Fitting a nanobody to deoxynucleotide monophosphate kinase

How does a protein grip a surface crowded with charge? This site on deoxynucleotide monophosphate kinase mixes lysines and arginines with acidic residues and a few nonpolar patches. A binder must make up for the water it strips from the charged groups while fitting closely against the rest.

The target: MLIAMTGKKRSGKDTVASMIAEETGYERIAFAGTLKGMIKFLLMSSGMSAEEAERRVNGSEAEKEEPLVVLQDKSTRHAMQTLGTEWRDTIGKDLWTDIVKAKVQSTEGVIITDMRFPHEATFVDDHGGVKVRVVRPGTTSTDPHPSEVLMDQIEVDFTIYNHGSMDQLDEAAFRLLQAATRMRGLI

The starting nanobody: QVQLVESGGGLVQPGGSLRLSCAASGFPVRYYAVAWFRQAPGKEREGVSWLTNSGDDITYVDSVKDRFTISRHNANNTVYLQMNMLKPEDTAIYYCAAFDPYDDSDDPGDYSYWGQGTQVTVSS

Co-folded model of the target and the binder:
């Protein structure tokens, strides 16, 4: 079964994904996972720890913007943007999407952790996936990031509300898994 | 200095056409997700068309599909929205936006940008 997660960074989305992965043994993948993994591998090949490479790729803005000697004084943001864009031009326009497609088609159970755009939701629908939003109530922005406006336009099958309790979140994740299994089982 | 400047809005009759332009300065639009949004009176801002740097992913919402065409011209660092067969319900302020598709940070203003908007009015 394919499950796709969406939610703002502080929603608890990744915690829910981990809970589902532990219960099911499903593989967690990301649309940007291969590209980010290539950059982390390059950084670690220079002697950087895995923990620091993770921070440089997925950490704060300052950590992603810091010029690195291993990148010829470019940032990891620059490396990800150029690799993601220019390798399409060099190898093929479908390079990154075909990797995700192949993983989804070859794996019995998959959790996509970073569904952020409506076209990614369309990809999930085309593969019969279950779409889940994780929401932390009581936080709203009056000046939203453009990607958050697009993310809010995704239609989902289930919404999990994170009120801050880990026990409640784990129960919600289990109920979601039961509902999603029924939805994909026979009816 | 980073800036997005929309132009090409105006008053048009139903069935008419407009081409919106979004000129980017201070960053190369090539490496960004680019999108057009609109905000009709009394409604929330909604994305209507976008493309990312990571594939041939041009998306349109159903209400504008086959009528609107987004394009990115990297040589002049400009994004366009060709709007054809305009309807009164297309009346809105149209905003251009750009953001780093690999950045899920919630830090405001960093590598995500809004234009100031351009008014499109479709009326007889």
């Amino acid at each position: 079964m394919l499950i796709a997660m969406t939610g703002k960074k502080r929603s608890g989305k990744d915690t829910v994904a981990s809970m589902i992965a532990e219960e099911t043994g499903y593989e967690r993948i990301a649309f940007a996972g291969t590209l980010k993994g290539m950059i982390k591998f390059l950084l670690m090949s220079s002697g950087m720890s895995a923990e620091e490479a993770e921070r440089r790729v997925n950490g704060s803005e300052a950590e992603k913007e810091e010029p690195l000697v291993v990148l010829q004084d470019k940032s990891t943001r620059h490396a990800m943007q150029t690799l993601g864009t220019e390798w399409r031009d060099t190898i093929g326009k479908d390079l990154w999407t075909d990797i995700v497609k192949a993983k989804v088609q070859s794996t019995e159970g998959v959790i996509i952790t970073d569904m952020r755009f409506p076209h990614e939701a369309t990809f999930v629908d085309d593969h019969g996936g279950v779409k889940v939003r994780v929401v932390r109530p009581g936080t709203t922005s009056t000046d939203p990031h453009p990607s958050e406006v697009l993310m809010d336009q995704i239609e989902v099958d289930f919404t999990i509300y994170n009120h801050g309790s880990m026990d409640q979140l784990d129960e919600a994740a289990f109920r979601l898994l039961q509902a999603a299994t029924r939805m994909r089982g026979l009816i | 200095q980073v800036q997005l400047v929309e132009s090409g809005g105006g008053l048009v009759q139903p069935g008419g056409s407009l081409r919106l332009s979004c000129a980017a300065s201070g960053f190369p639009v090539r490496y960004y997700a680019v999108a057009w949004f609109r905000q009709a009176p009394g409604k929330e801002r909604e994305g209507v068309s976008w493309l990312t740097n990571s594939g041939d992913d041009i998306t349109y919402v159903d209400s504008v599909k086959d009528r609107f065409t987004i394009s990115r011209h990297n040589a002049n660092n400009t994004v366009y929205l060709q709007m054809n067969m305009l309807k009164p319900e297309d009346t809105a302020i149209y905003y251009c936006a750009a953001f780093d598709p690999y950045d899920d940070s919630d830090d405001p203003g960093d590598y995500s940008y809004w234009g100031q908007g351009t008014q499109v009015t479709v009326s007889s």

Residues are numbered sequentially along each chain, without an antibody scheme. Every structure and every effect on binding here is computed by a model, and none is measured. Each step is compared with the best design so far, called the reference.

We begin in the binder's CDR3 loop, where Asp104 grazes the target's Lys9, Lys64 and Arg116, and Ser105 grazes Lys9, Glu61 and Lys64. What do Asp104→Gln and Ser105→Asn do together? Predicted affinity hardly moves, and the reference stays. Both amides remain at the fringe, Gln104 near the target's Lys36 and Asn105 near Lys9, so one loose arrangement seems to replace another.

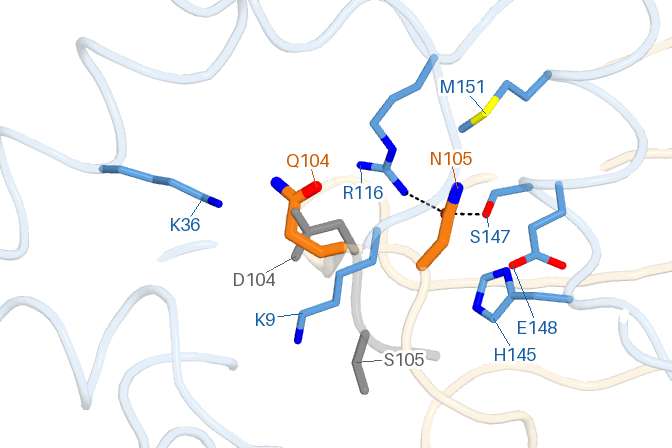
Asp104→Gln and Ser105→Asn, with old side chains in gray, new ones in orange and target residues, including Lys9, Lys36 and Arg116, in blue. Only one of the repeated predictions is pictured each time, with dashes for its possible hydrogen bonds; the text counts only contacts that most of the models share.

What about Asp104→Ser alone, at that same loosely held position? The swap is predicted to boost binding, and it joins the reference. Serine only brushes the target's Lys36 and Arg116, but the binder's Tyr32 and Asp100 gain hydrogen bonds to the target's Gln81, and its Ala33 meets Phe117. Some other contacts go. Perhaps a small side chain lets the loops settle differently.

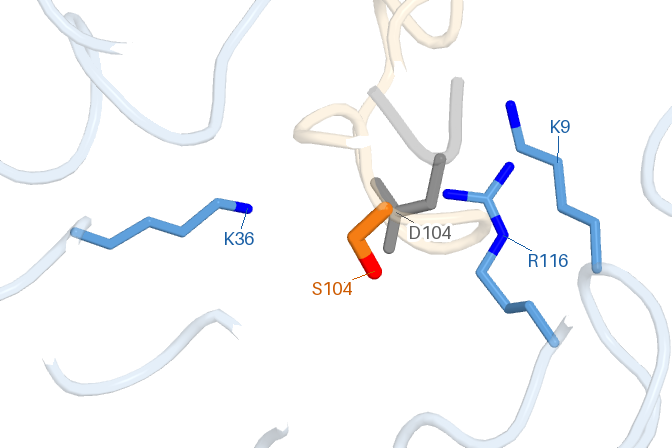
Asp104→Ser beside the target's Lys9, Lys36 and Arg116.

The binder's Tyr102 lies against the target's Leu35, Met80, Gln81 and Gly84, while its Asp106 sits near a like charge, the target's Asp14. How do Tyr102→Ile and Asp106→His fare? The pair comes out behind in the prediction. Isoleucine keeps Leu35 and Met80 but loses Gln81 and Gly84, and histidine merely grazes Lys9. A less well filled pocket may be the cost, though either swap could be responsible.

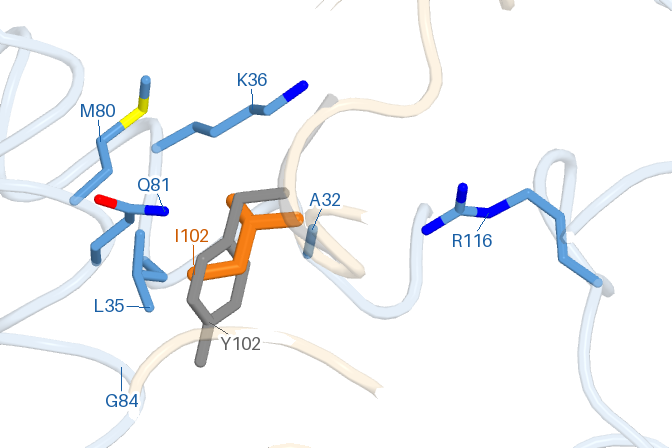
Tyr102→Ile among the target's Leu35, Met80, Gln81 and Gly84.

The binder's Asp103 forms salt bridges with the target's Lys64 and Arg77, and its Pro108 rests on Gly59 and Ser60. What follows from Asp103→Asn with Pro108→Tyr? Predicted affinity falls. Asparagine hydrogen-bonds to Lys64 but has no charge for salt bridges, while tyrosine lies elsewhere, against the target's Lys9, His145 and Glu148. Lost charge pairing and a rearranged loop are both plausible causes.

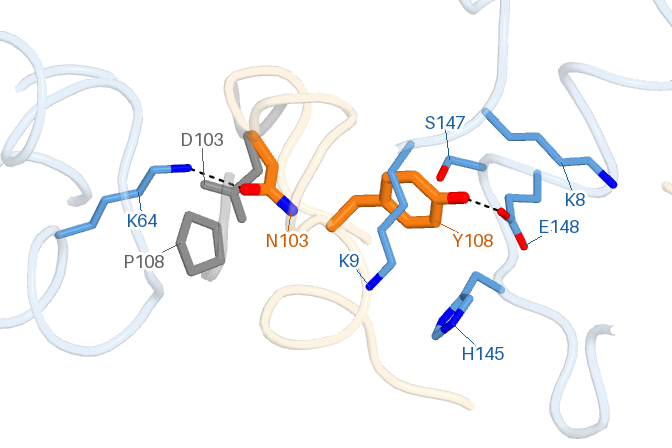
Pro108→Tyr and Asp103→Asn near the target's Lys9, Lys64, His145 and Glu148, with the old binder overlaid on the new pose.

Suppose Tyr102→Gly is made alone, at the residue lying against the target's Leu35, Met80, Gln81 and Gly84. What then? The design is far less likely to bind, by the model. Glycine only skims the target's Arg77, the backbone hydrogen bond to Lys36 disappears, and the whole nanobody shifts. This suggests that the side chain at 102 anchors the pose.

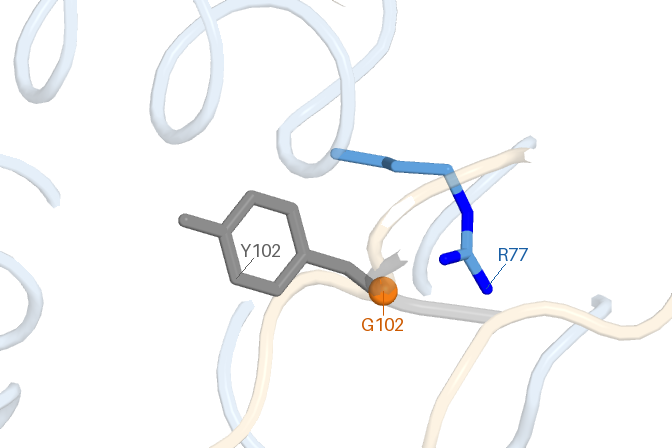
Tyr102→Gly near the target's Arg77, with the old binder overlaid on the new pose.

Next to Pro108, on the target's Gly59 and Ser60, the binder's Gly109 makes backbone hydrogen bonds to Gly59, Lys64 and Arg77. Where do Pro108→Thr and Gly109→His take us? The predicted effect is negative. Threonine just reaches the target's Glu61, histidine leans on His145, and those backbone bonds vanish. Proline restricts a backbone and glycine permits unusual angles, so this stretch may depend on either for its shape.

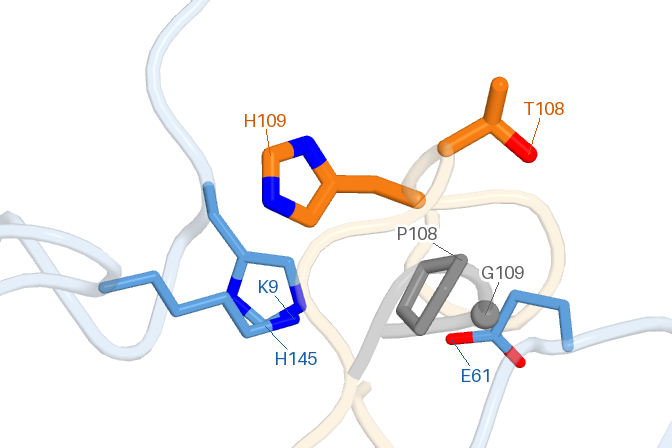
Gly109→His and Pro108→Thr near the target's Lys9, Glu61 and His145, with the old binder overlaid on the new pose.

In CDR1, the binder's Tyr31 covers the target's Gln81, Thr82, Thr85 and Glu86, and hydrogen-bonds to that glutamate. What does Tyr31→Asp do? It is predicted to diminish binding. Aspartate still touches Gln81 but puts a negative charge near Glu86. Repulsion and lost surface contact are both candidate explanations.

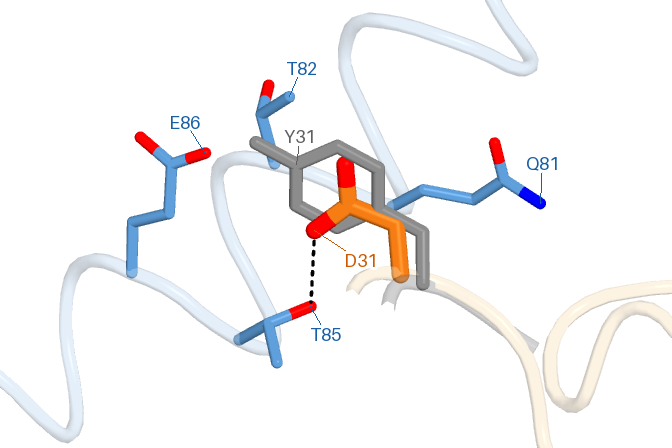
Tyr31→Asp facing the target's Gln81, Thr82, Thr85 and Glu86.

Return to Gly109, whose backbone bonds to the target's Gly59, Lys64 and Arg77. What happens with Gly109→Trp by itself? This design trails the reference in the prediction. Tryptophan lies against the target's His145 and hydrogen-bonds to it, yet the glycine's bonds are gone. The likely lesson is that bringing this backbone close to the target is worth more than adding a large ring.

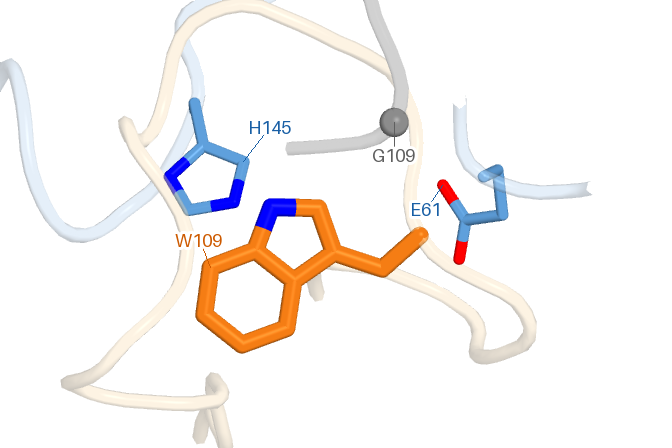
Gly109→Trp near the target's Glu61 and His145, with the old binder overlaid on the new pose.

The binder's Ser112, late in CDR3, touches the target's His145 and Pro146. How does Ser112→Phe fare alongside Tyr102→Ser, in the pocket by Leu35 and Met80? Predicted affinity drops. Phenylalanine adds contact with the target's Asp143, while Ser102 keeps only the backbone bond to Lys36. The emptied pocket would fit the glycine result, but the phenylalanine may contribute too.

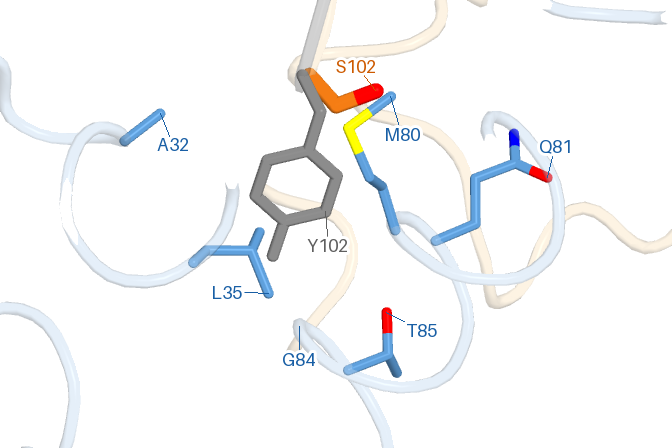
Tyr102→Ser beside the target's Leu35, Met80, Gln81 and Gly84.

Now take Tyr31 again, spread over the target's Gln81, Thr82, Thr85 and Glu86. What of Tyr31→Pro? The prediction is essentially level, and tyrosine stays. Proline touches only Gln81, much as aspartate did, but it is uncharged. The ring therefore seems dispensable, and aspartate's trouble was probably its charge beside Glu86.

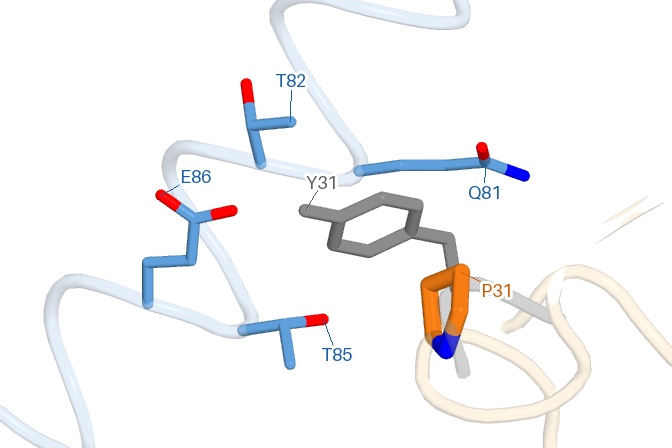
Tyr31→Pro facing the target's Gln81, Thr82, Thr85 and Glu86.

In CDR2, the binder's Ser54 touches and hydrogen-bonds to the target's Arg88, and in CDR3 its Tyr111 rests on Glu61. What do Ser54→Gly and Tyr111→Leu bring? They come out ahead in the prediction, and both enter the reference. Leucine keeps the Glu61 contact, while glycine only brushes Thr85 and Arg88. New hydrogen bonds run from the binder's Asn53 backbone to Arg88, its Ser105 to Lys13, and its Asp110 backbone to His145. Smaller residues may let their neighbors seat better, though neither swap can be credited alone.

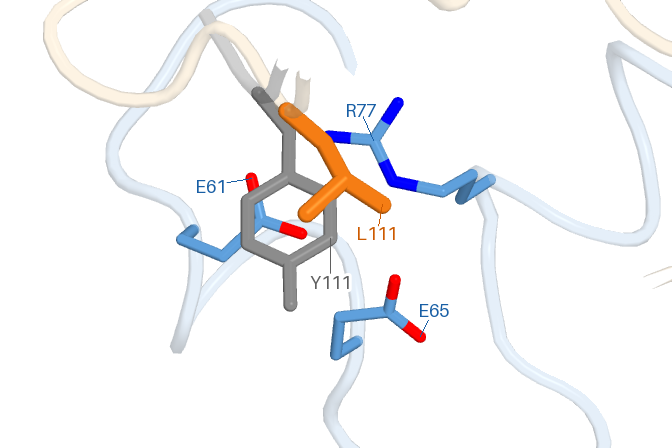
Tyr111→Leu near the target's Glu61, Glu65 and Arg77.

On this new reference, Ser112 still touches the target's His145 and Pro146. What does Ser112→Val change? By the model, the design becomes less likely to bind. Valine keeps the same partners, so local contacts do not explain it. Farther off, the binder's Tyr32 and Ser105 lose hydrogen bonds, hinting that a branched side chain nudges the fit.

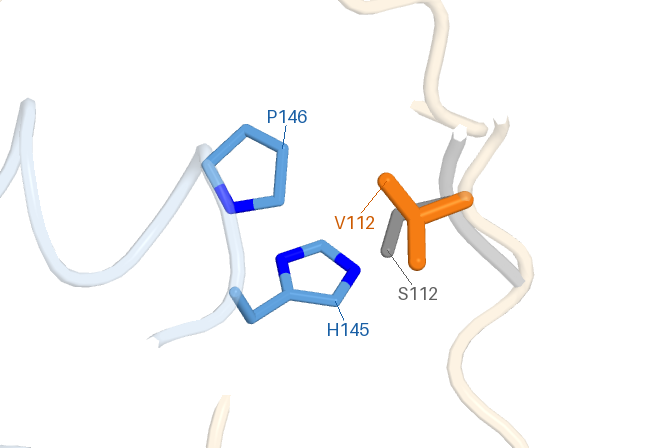
Ser112→Val against the target's His145 and Pro146.

The binder's Gly54 lightly meets the target's Thr85 and Arg88, and Gly55 has no lasting contact. What about Gly54→Thr with Gly55→Glu? Predicted affinity holds steady, and the glycines stay. Threonine rests on Arg88, the binder's Asn53 loses its backbone bond to that arginine, and glutamate finds no partner. Gains and losses may cancel, and glycine does not look essential here.

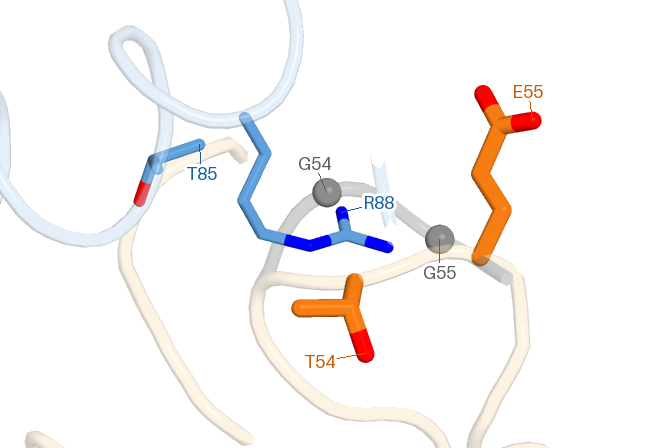
Gly54→Thr and Gly55→Glu near the target's Thr85 and Arg88.

Tyr102 now touches the target's Ala32 as well as Leu35, Met80, Gln81 and Gly84, while Ser112 remains on His145 and Pro146. How do Tyr102→Gln and Ser112→Ala compare? The prediction is about even, leaving the reference as it is. Glutamine touches Leu35, keeps the backbone bond to Lys36 and hydrogen-bonds to the backbone of Met80. Alanine keeps serine's partners. A long polar side chain can apparently stand in for the ring, at least in this pairing.

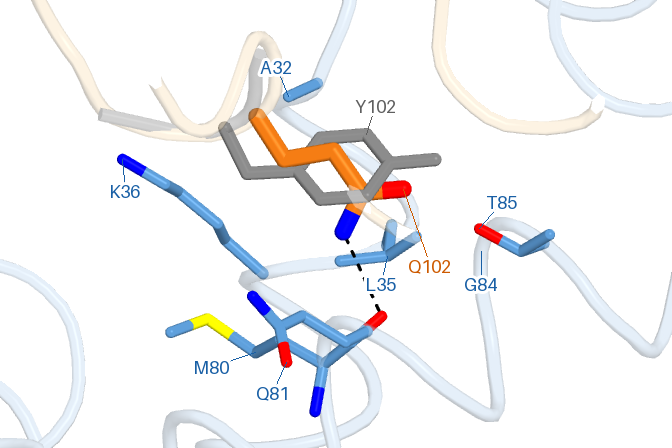
Tyr102→Gln among the target's Ala32, Leu35, Lys36 and Met80.

And Tyr102→Phe in that pocket, together with Gly109→Asp, where the backbone bonds to the target's Gly59 and Lys64? Here the predicted effect is negative. Phenylalanine retains all of tyrosine's partners except Ala32, whereas aspartate loses the backbone bonds and only grazes Lys9 and Glu61. Given the tryptophan result, position 109 is the likelier cause, though the missing hydroxyl could matter.

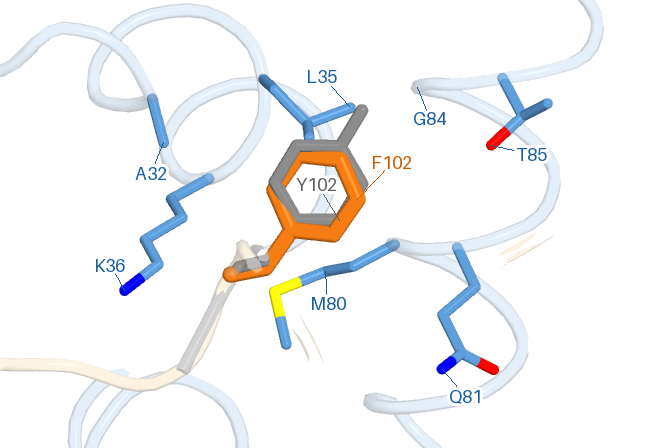
Tyr102→Phe among the target's Ala32, Leu35, Met80, Gln81 and Gly84.

The best design overall carries Ser54→Gly, Asp104→Ser and Tyr111→Leu. It is more likely to bind than the start, by the model, and its interface is predicted with confidence.

Its sequence: QVQLVESGGGLVQPGGSLRLSCAASGFPVRYYAVAWFRQAPGKEREGVSWLTNGGDDITYVDSVKDRFTISRHNANNTVYLQMNMLKPEDTAIYYCAAFDPYDSSDDPGDLSYWGQGTQVTVSS

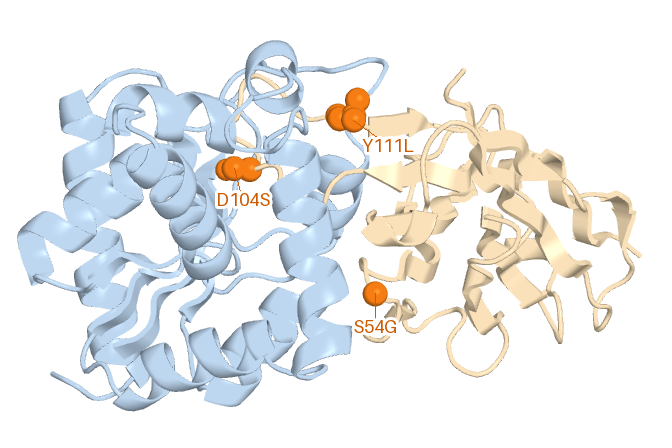
The final complex, with the target in pale blue, the binder in pale orange and side chains that differ from the start as orange spheres.

So what does this target want? The predictions favor a side chain at binder position 102 that reaches well into the pocket by the target's Leu35 and Met80: tyrosine, or possibly glutamine. They favor glycine at 109, with its backbone against the target's Gly59 and Lys64. Pro108 beside it and Asp103, bridging the target's Lys64 and Arg77, seem worth keeping, although neither was changed alone. Small residues suit 104 and 112, and Gly54 with Leu111 is favored as a pair.

Other contacts persist but were never varied. The binder's Phe37, Trp50, Phe99 and Trp114 cover the target's patch around Phe117, Pro118, Pro146, Val149 and Leu150, while its Arg30 pairs with the target's Asp89 and its Asp100 with Arg77. The predictions argue against emptying the pocket at 102, replacing the glycine at 109, putting a branched residue at 112, or placing an acid at 31 beside the target's Glu86.